Q: How does the starting nanobody sit on its target, 6-carboxytetrahydropterin synthase from Clostridium?

Target: MECSYKFKFYINARHSVNLGGNQSDIHPHTWETVIYIAVKSQNYINFTKMEKMLEAYFHQYERKYLNDLKCFKESIPTMENIGRKIFVDISNVLESNNLILNSIEISENPTRTYIIKK

Starting nanobody: QVQLVESGGGLVQAGGSLRLSCAASGRDVEYGPTGWFRQAPGKEREFVAAINQFLGRTYYADSVKGRFTISRDNAKNTVYLQMNSLKPEDTAVYYCAASEDIATSLKRPEDADYWGQGTQVTVSS

A: Nothing here is measured; the structures and all effects on binding are computed. Residues are numbered sequentially along each chain, not by an antibody scheme.

The nanobody covers a mostly helical surface. In CDR1, Y31 rests on target A56. In CDR2, F54 lies against target M53, Y57 and V93, while R57 and the L55 backbone hydrogen-bond to target S96.

In CDR3, I102 meets target Y57 and Q60, and A103 touches target D89. Binder E100, D101 and D113 form salt bridges with target K64, K85 and K70, respectively. That last lysine also has backbone hydrogen bonds with binder E110 and A112.

Q: What does F54L/E110W do?

A: Predicted binding is reduced. No reliable pose emerges, so the new contacts are unknown. Leucine may cover the hydrophobic patch at target M53, Y57 and V93 less fully than phenylalanine, but either change could be responsible.

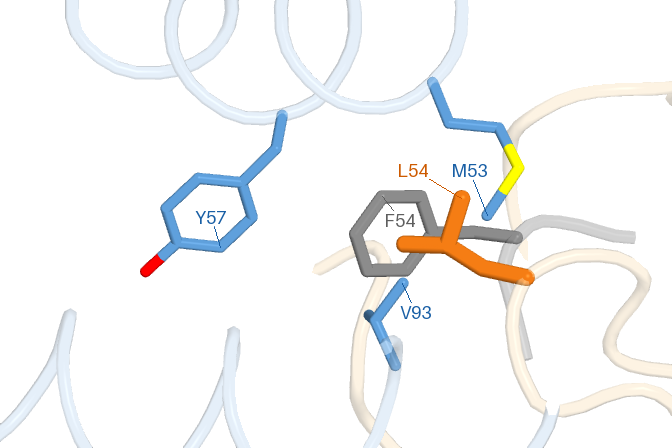
F54L beside target M53, Y57 and V93, with the old side chain gray, the new one orange and target residues blue. In every panel, a dashed line is a polar contact in that particular model; only those that persist from model to model count as bonds in the text.

Q: And F54N/R57N?

A: It comes out behind in the prediction, with no settled placement. Small polar amides replace both the ring on the hydrophobic patch and the arginine that reaches target S96, plausibly weakening both contacts.

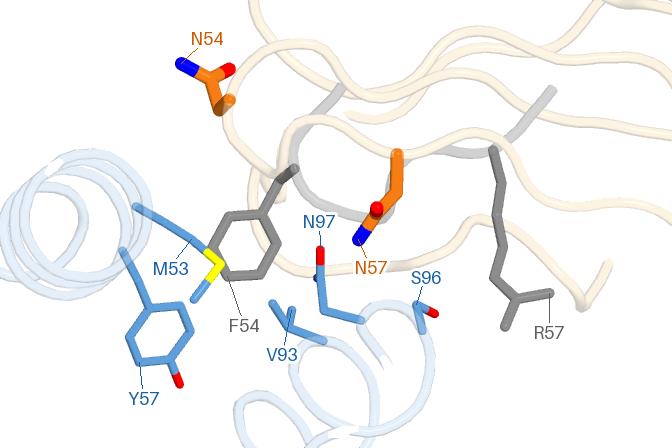
F54N/R57N with target M53, Y57, V93 and S96.

Q: What about F54L/D111S?

A: The calculation disfavors it and leaves the pose uncertain. Binder D111 only grazes target K70, so suspicion falls on F54L, now shared by two losing steps, though never tested alone.

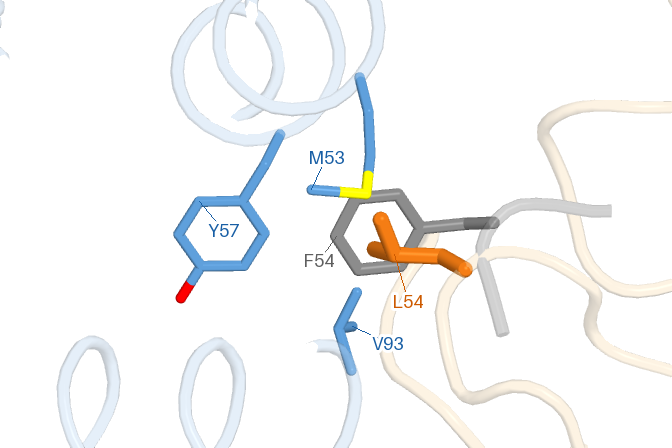
F54L near target M53, Y57 and V93.

Q: How does L55A/A112S fare?

A: Predicted affinity decreases. The original residues make backbone hydrogen bonds with target S96 and K70, which the replacements could in principle keep. Without a dependable pose, the contacts don't explain the loss.

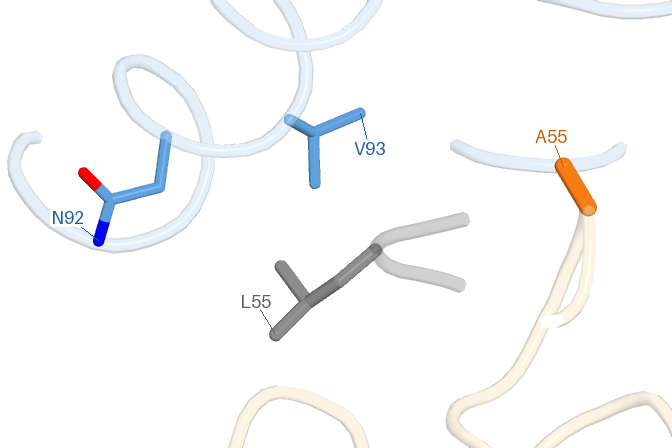
L55A laid onto the baseline pose, beside target N92 and V93.

Q: And prolines there, L55P/A112P?

A: They are predicted to be harmful. Proline restricts the backbone and lacks an amide hydrogen, which might disturb those same bonds, but there is no trustworthy structure to confirm it.

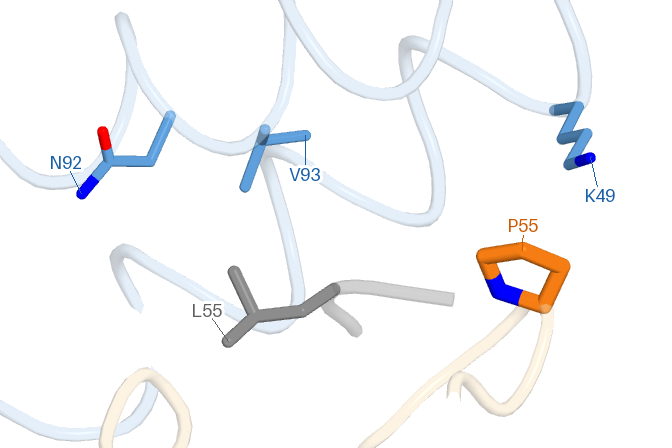
L55P laid onto the baseline pose, with target K49, N92 and V93.

Q: What happens with Y31D/L55N?

A: Predicted binding is reduced, and the placement is unclear. The ring on target A56 goes, and leucine gives way to a polar residue. Lost nonpolar surface may matter at either position.

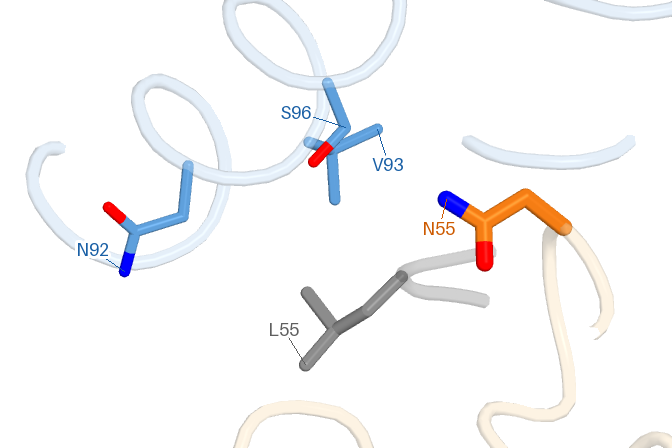
L55N laid onto the baseline pose, near target N92, V93 and S96.

Q: What about Y31T/I102N?

A: This pair is disfavored by the calculation, with no clear pose. Threonine offers target A56 less surface, and asparagine probably suits the ring of target Y57 less well than isoleucine. The starting design is still the baseline.

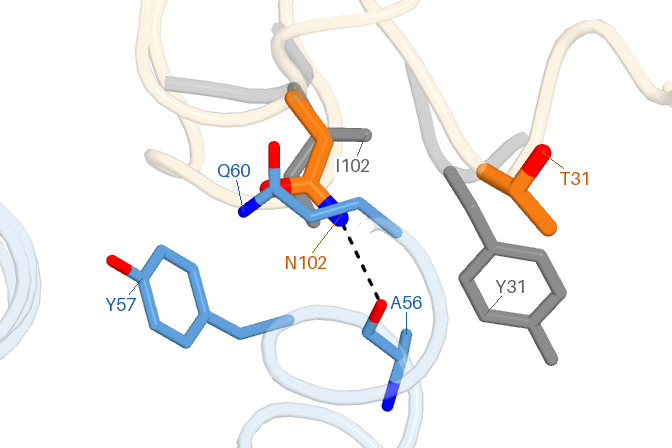
Y31T/I102N with target A56, Y57 and Q60.

Q: And Y31K/F54W?

A: Predicted affinity increases greatly, and both changes enter the baseline. Binder W54 keeps the contacts with target M53, Y57 and V93, extends to D89 and I90, and hydrogen-bonds to the M53 backbone. Tryptophan's larger ring system and NH donor seem well suited here. Binder K31 makes no lasting contact, so F54W is the likelier cause, though the step doesn't isolate it.

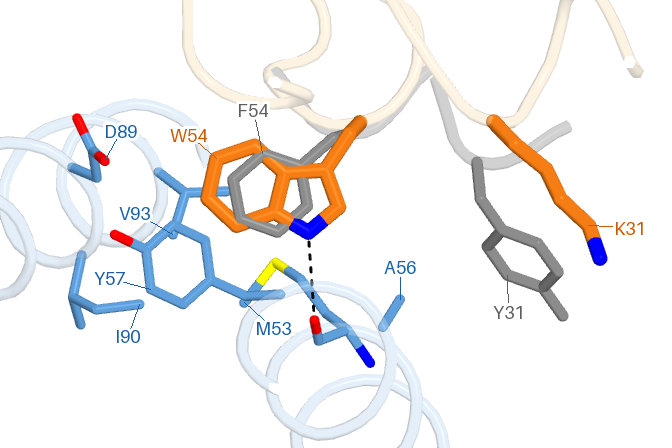
Y31K/F54W among target M53, A56, Y57, D89, I90 and V93.

Q: What does K31W/T104S do?

A: It is predicted to be helpful, and both changes carry forward. Unlike the lysine, W31 settles against target M53 and A56, while binder position 104 has no stable contact before or after. Covering more nonpolar surface may explain the gain.

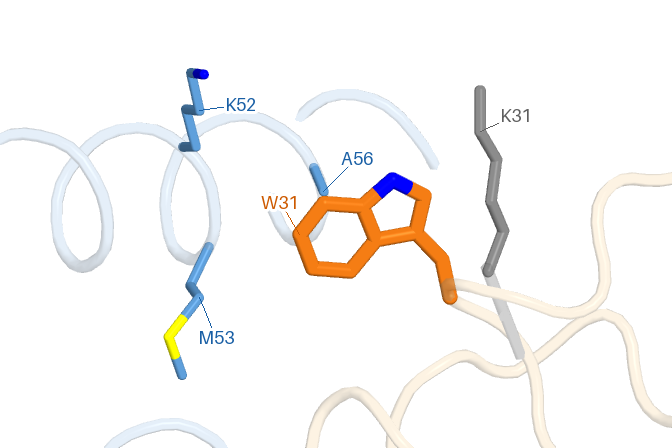
K31W beside target K52, M53 and A56.

Q: How does G32H/E110W fare?

A: It comes out ahead in the prediction and becomes the baseline. The contacts don't show why: binder position 32 has no steady partner either way, and W110 keeps the backbone hydrogen bond with target K70. E110W also appears in the losing pair with F54L, a reminder that a pair's outcome is no verdict on each member.

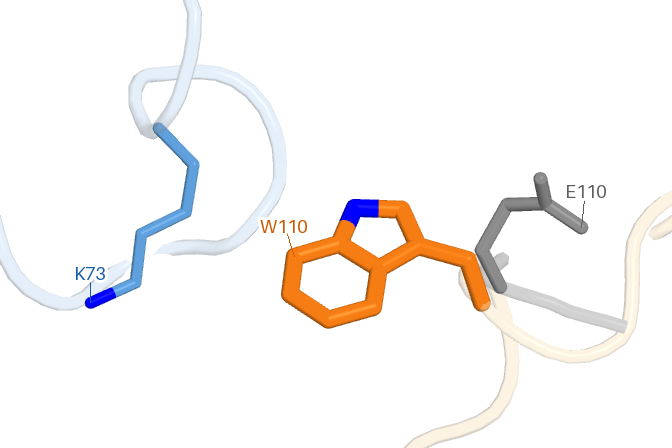
E110W near target K73.

Q: What about E100N/D113Y?

A: Predicted binding is sharply reduced. Binder Y113 only brushes target K70, where aspartate offers packing and a salt bridge, while position 100 grazes target Q60 either way. The lost charge pair is the likelier cause. Elsewhere, CDR1 gains contacts, but binder R57 loses target S96 and binder I102 loses target Y57.

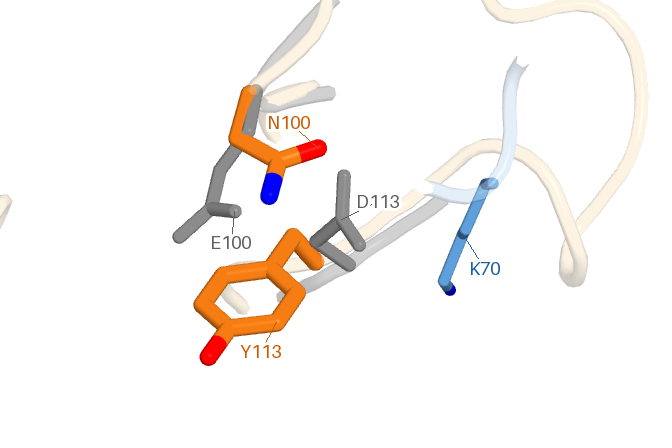
E100N/D113Y with target K70.

Q: And I102Y/A112L?

A: The calculation strongly disfavors it and finds no reliable pose. In the baseline, I102 fits against target A56, Y57 and Q60, with a backbone hydrogen bond to that glutamine. Tyrosine may be too bulky there, or leucine may crowd the loop near target K70.

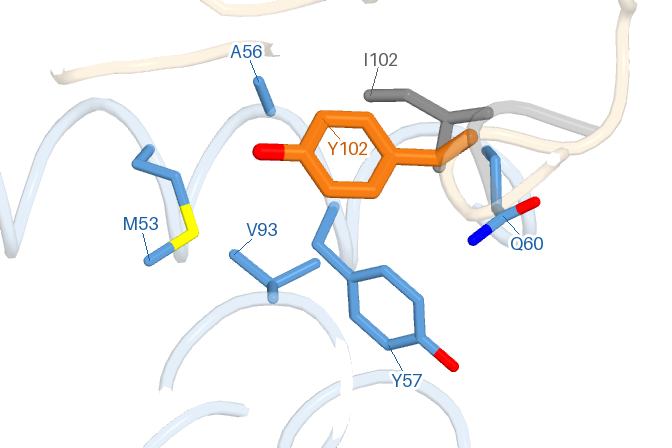
I102Y among target M53, A56, Y57, Q60 and V93.

Q: What happens with R57H/D101Q?

A: Predicted affinity decreases. The shorter H57 loses the hydrogen bond to target S96, and Q101 trades the salt bridge with target K85 for packing against K70 and C71. Binder I102 and D113 also lose packing. Together these losses apparently outweigh new CDR1 contacts with target H59 and A56.

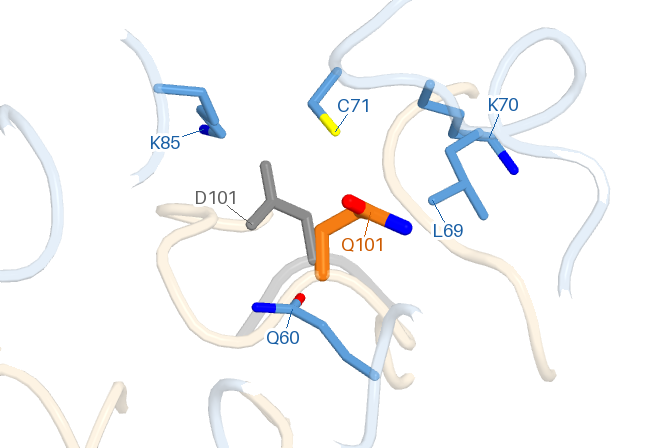
D101Q near target K70, C71 and K85.

Q: What does E100Q/D101R do?

A: It falls far behind in the prediction, with its placement unresolved. Binder D101 sits near the like-charged target D89, so a positive residue might seem attractive. But arginine removes the salt bridge with target K85 and may repel that lysine.

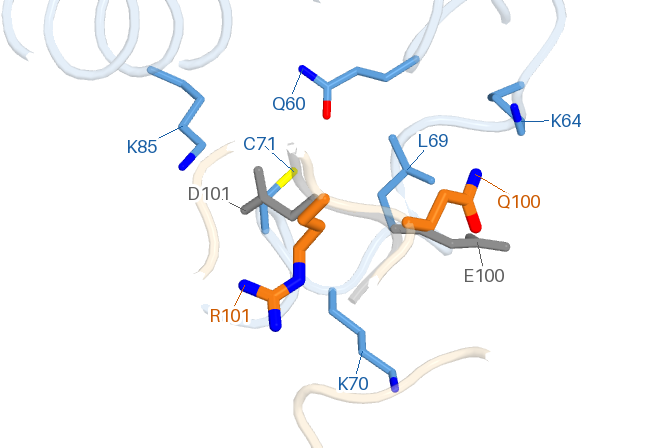
E100Q/D101R with target Q60, K64, K70 and K85.

Q: And E100Y/D101Y?

A: Predicted binding is essentially unchanged, so the baseline stays. Binder Y100 lies against target Q60 and K64 and hydrogen-bonds to the Q60 backbone. Binder Y101 touches target C71 and D89, hydrogen-bonding to the latter, and CDR1 gains contacts too. These gains seem to be offset by losing the salt bridge with target K85, the bond from R57 to target S96, and the packing of I102 against target Y57.

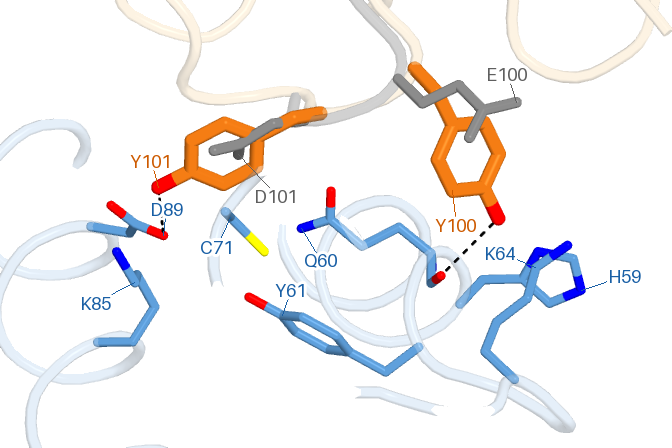
E100Y/D101Y among target Q60, K64, C71, K85 and D89.

Q: How does W54D/D113A fare?

A: It is predicted to be very harmful, and no convincing pose remains. Aspartate puts a charge where tryptophan covers the hydrophobic patch, and alanine cannot form the salt bridge with target K70. Either could be costly.

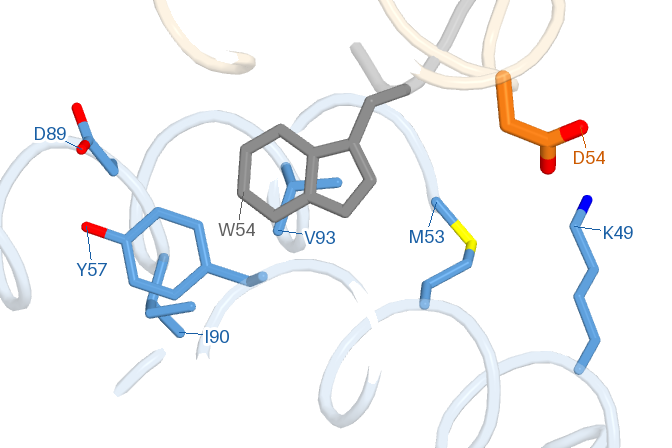
W54D laid onto the baseline pose, with target M53, Y57, D89, I90 and V93.

Q: What about D101T/I102Y?

A: Predicted affinity decreases steeply, leaving the new contacts uncertain. Threonine gives up the charge that pairs with target K85. Both steps containing I102Y lose heavily, which suggests a poor fit without proving it.

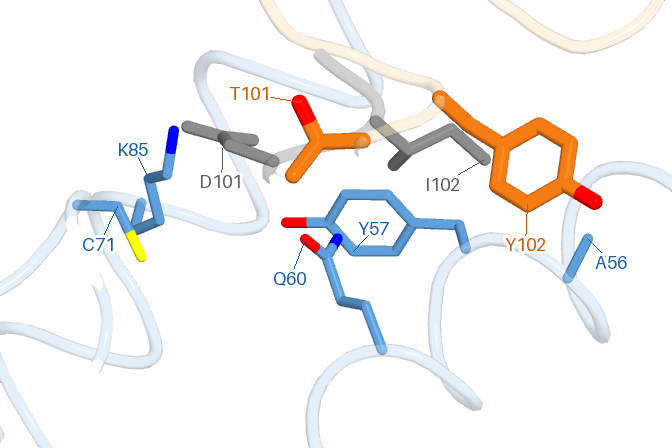
D101T/I102Y with target A56, Y57, Q60, C71 and K85.

Q: Which design is best overall?

A: The one carrying Y31W/G32H/F54W/T104S/E110W. It comes out far ahead of the start in the prediction, with a confidently modelled interface.

Final nanobody: QVQLVESGGGLVQAGGSLRLSCAASGRDVEWHPTGWFRQAPGKEREFVAAINQWLGRTYYADSVKGRFTISRDNAKNTVYLQMNSLKPEDTAVYYCAASEDIASSLKRPWDADYWGQGTQVTVSS

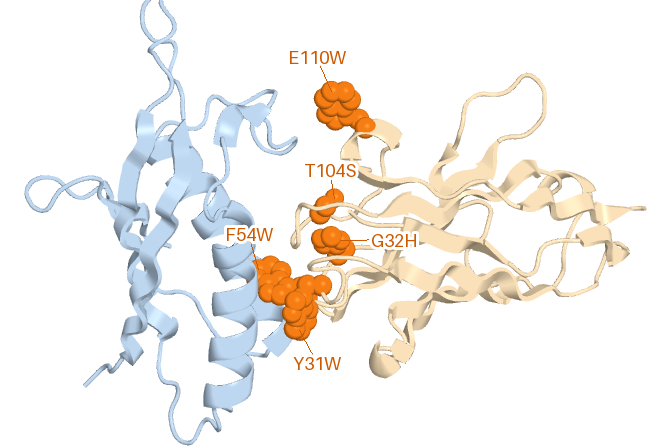
The final complex, with the target pale blue, the binder pale orange and side chains that differ from the start as orange spheres.

Q: So what does this target want from a binder?

A: The predictions favor a large aromatic at binder position 54, with tryptophan covering the patch around target M53, Y57, I90 and V93, and another tryptophan at 31 over target A56. They favor keeping binder I102 against target Y57 and Q60, binder L55 against target N92 and V93, and binder R57 within reach of target S96. Aspartates at binder 101 and 113 pair with target K85 and K70, and backbone bonds at binder 110 and 112 also hold that second lysine.

Because the changes come in pairs, these preferences are inferences. The calculations argue against smaller or polar residues at binder 54 and 55, tyrosine or asparagine at 102, a positive charge at 101, and losing the acid at 113. New contacts bring no predicted gain here when established ones are given up for them.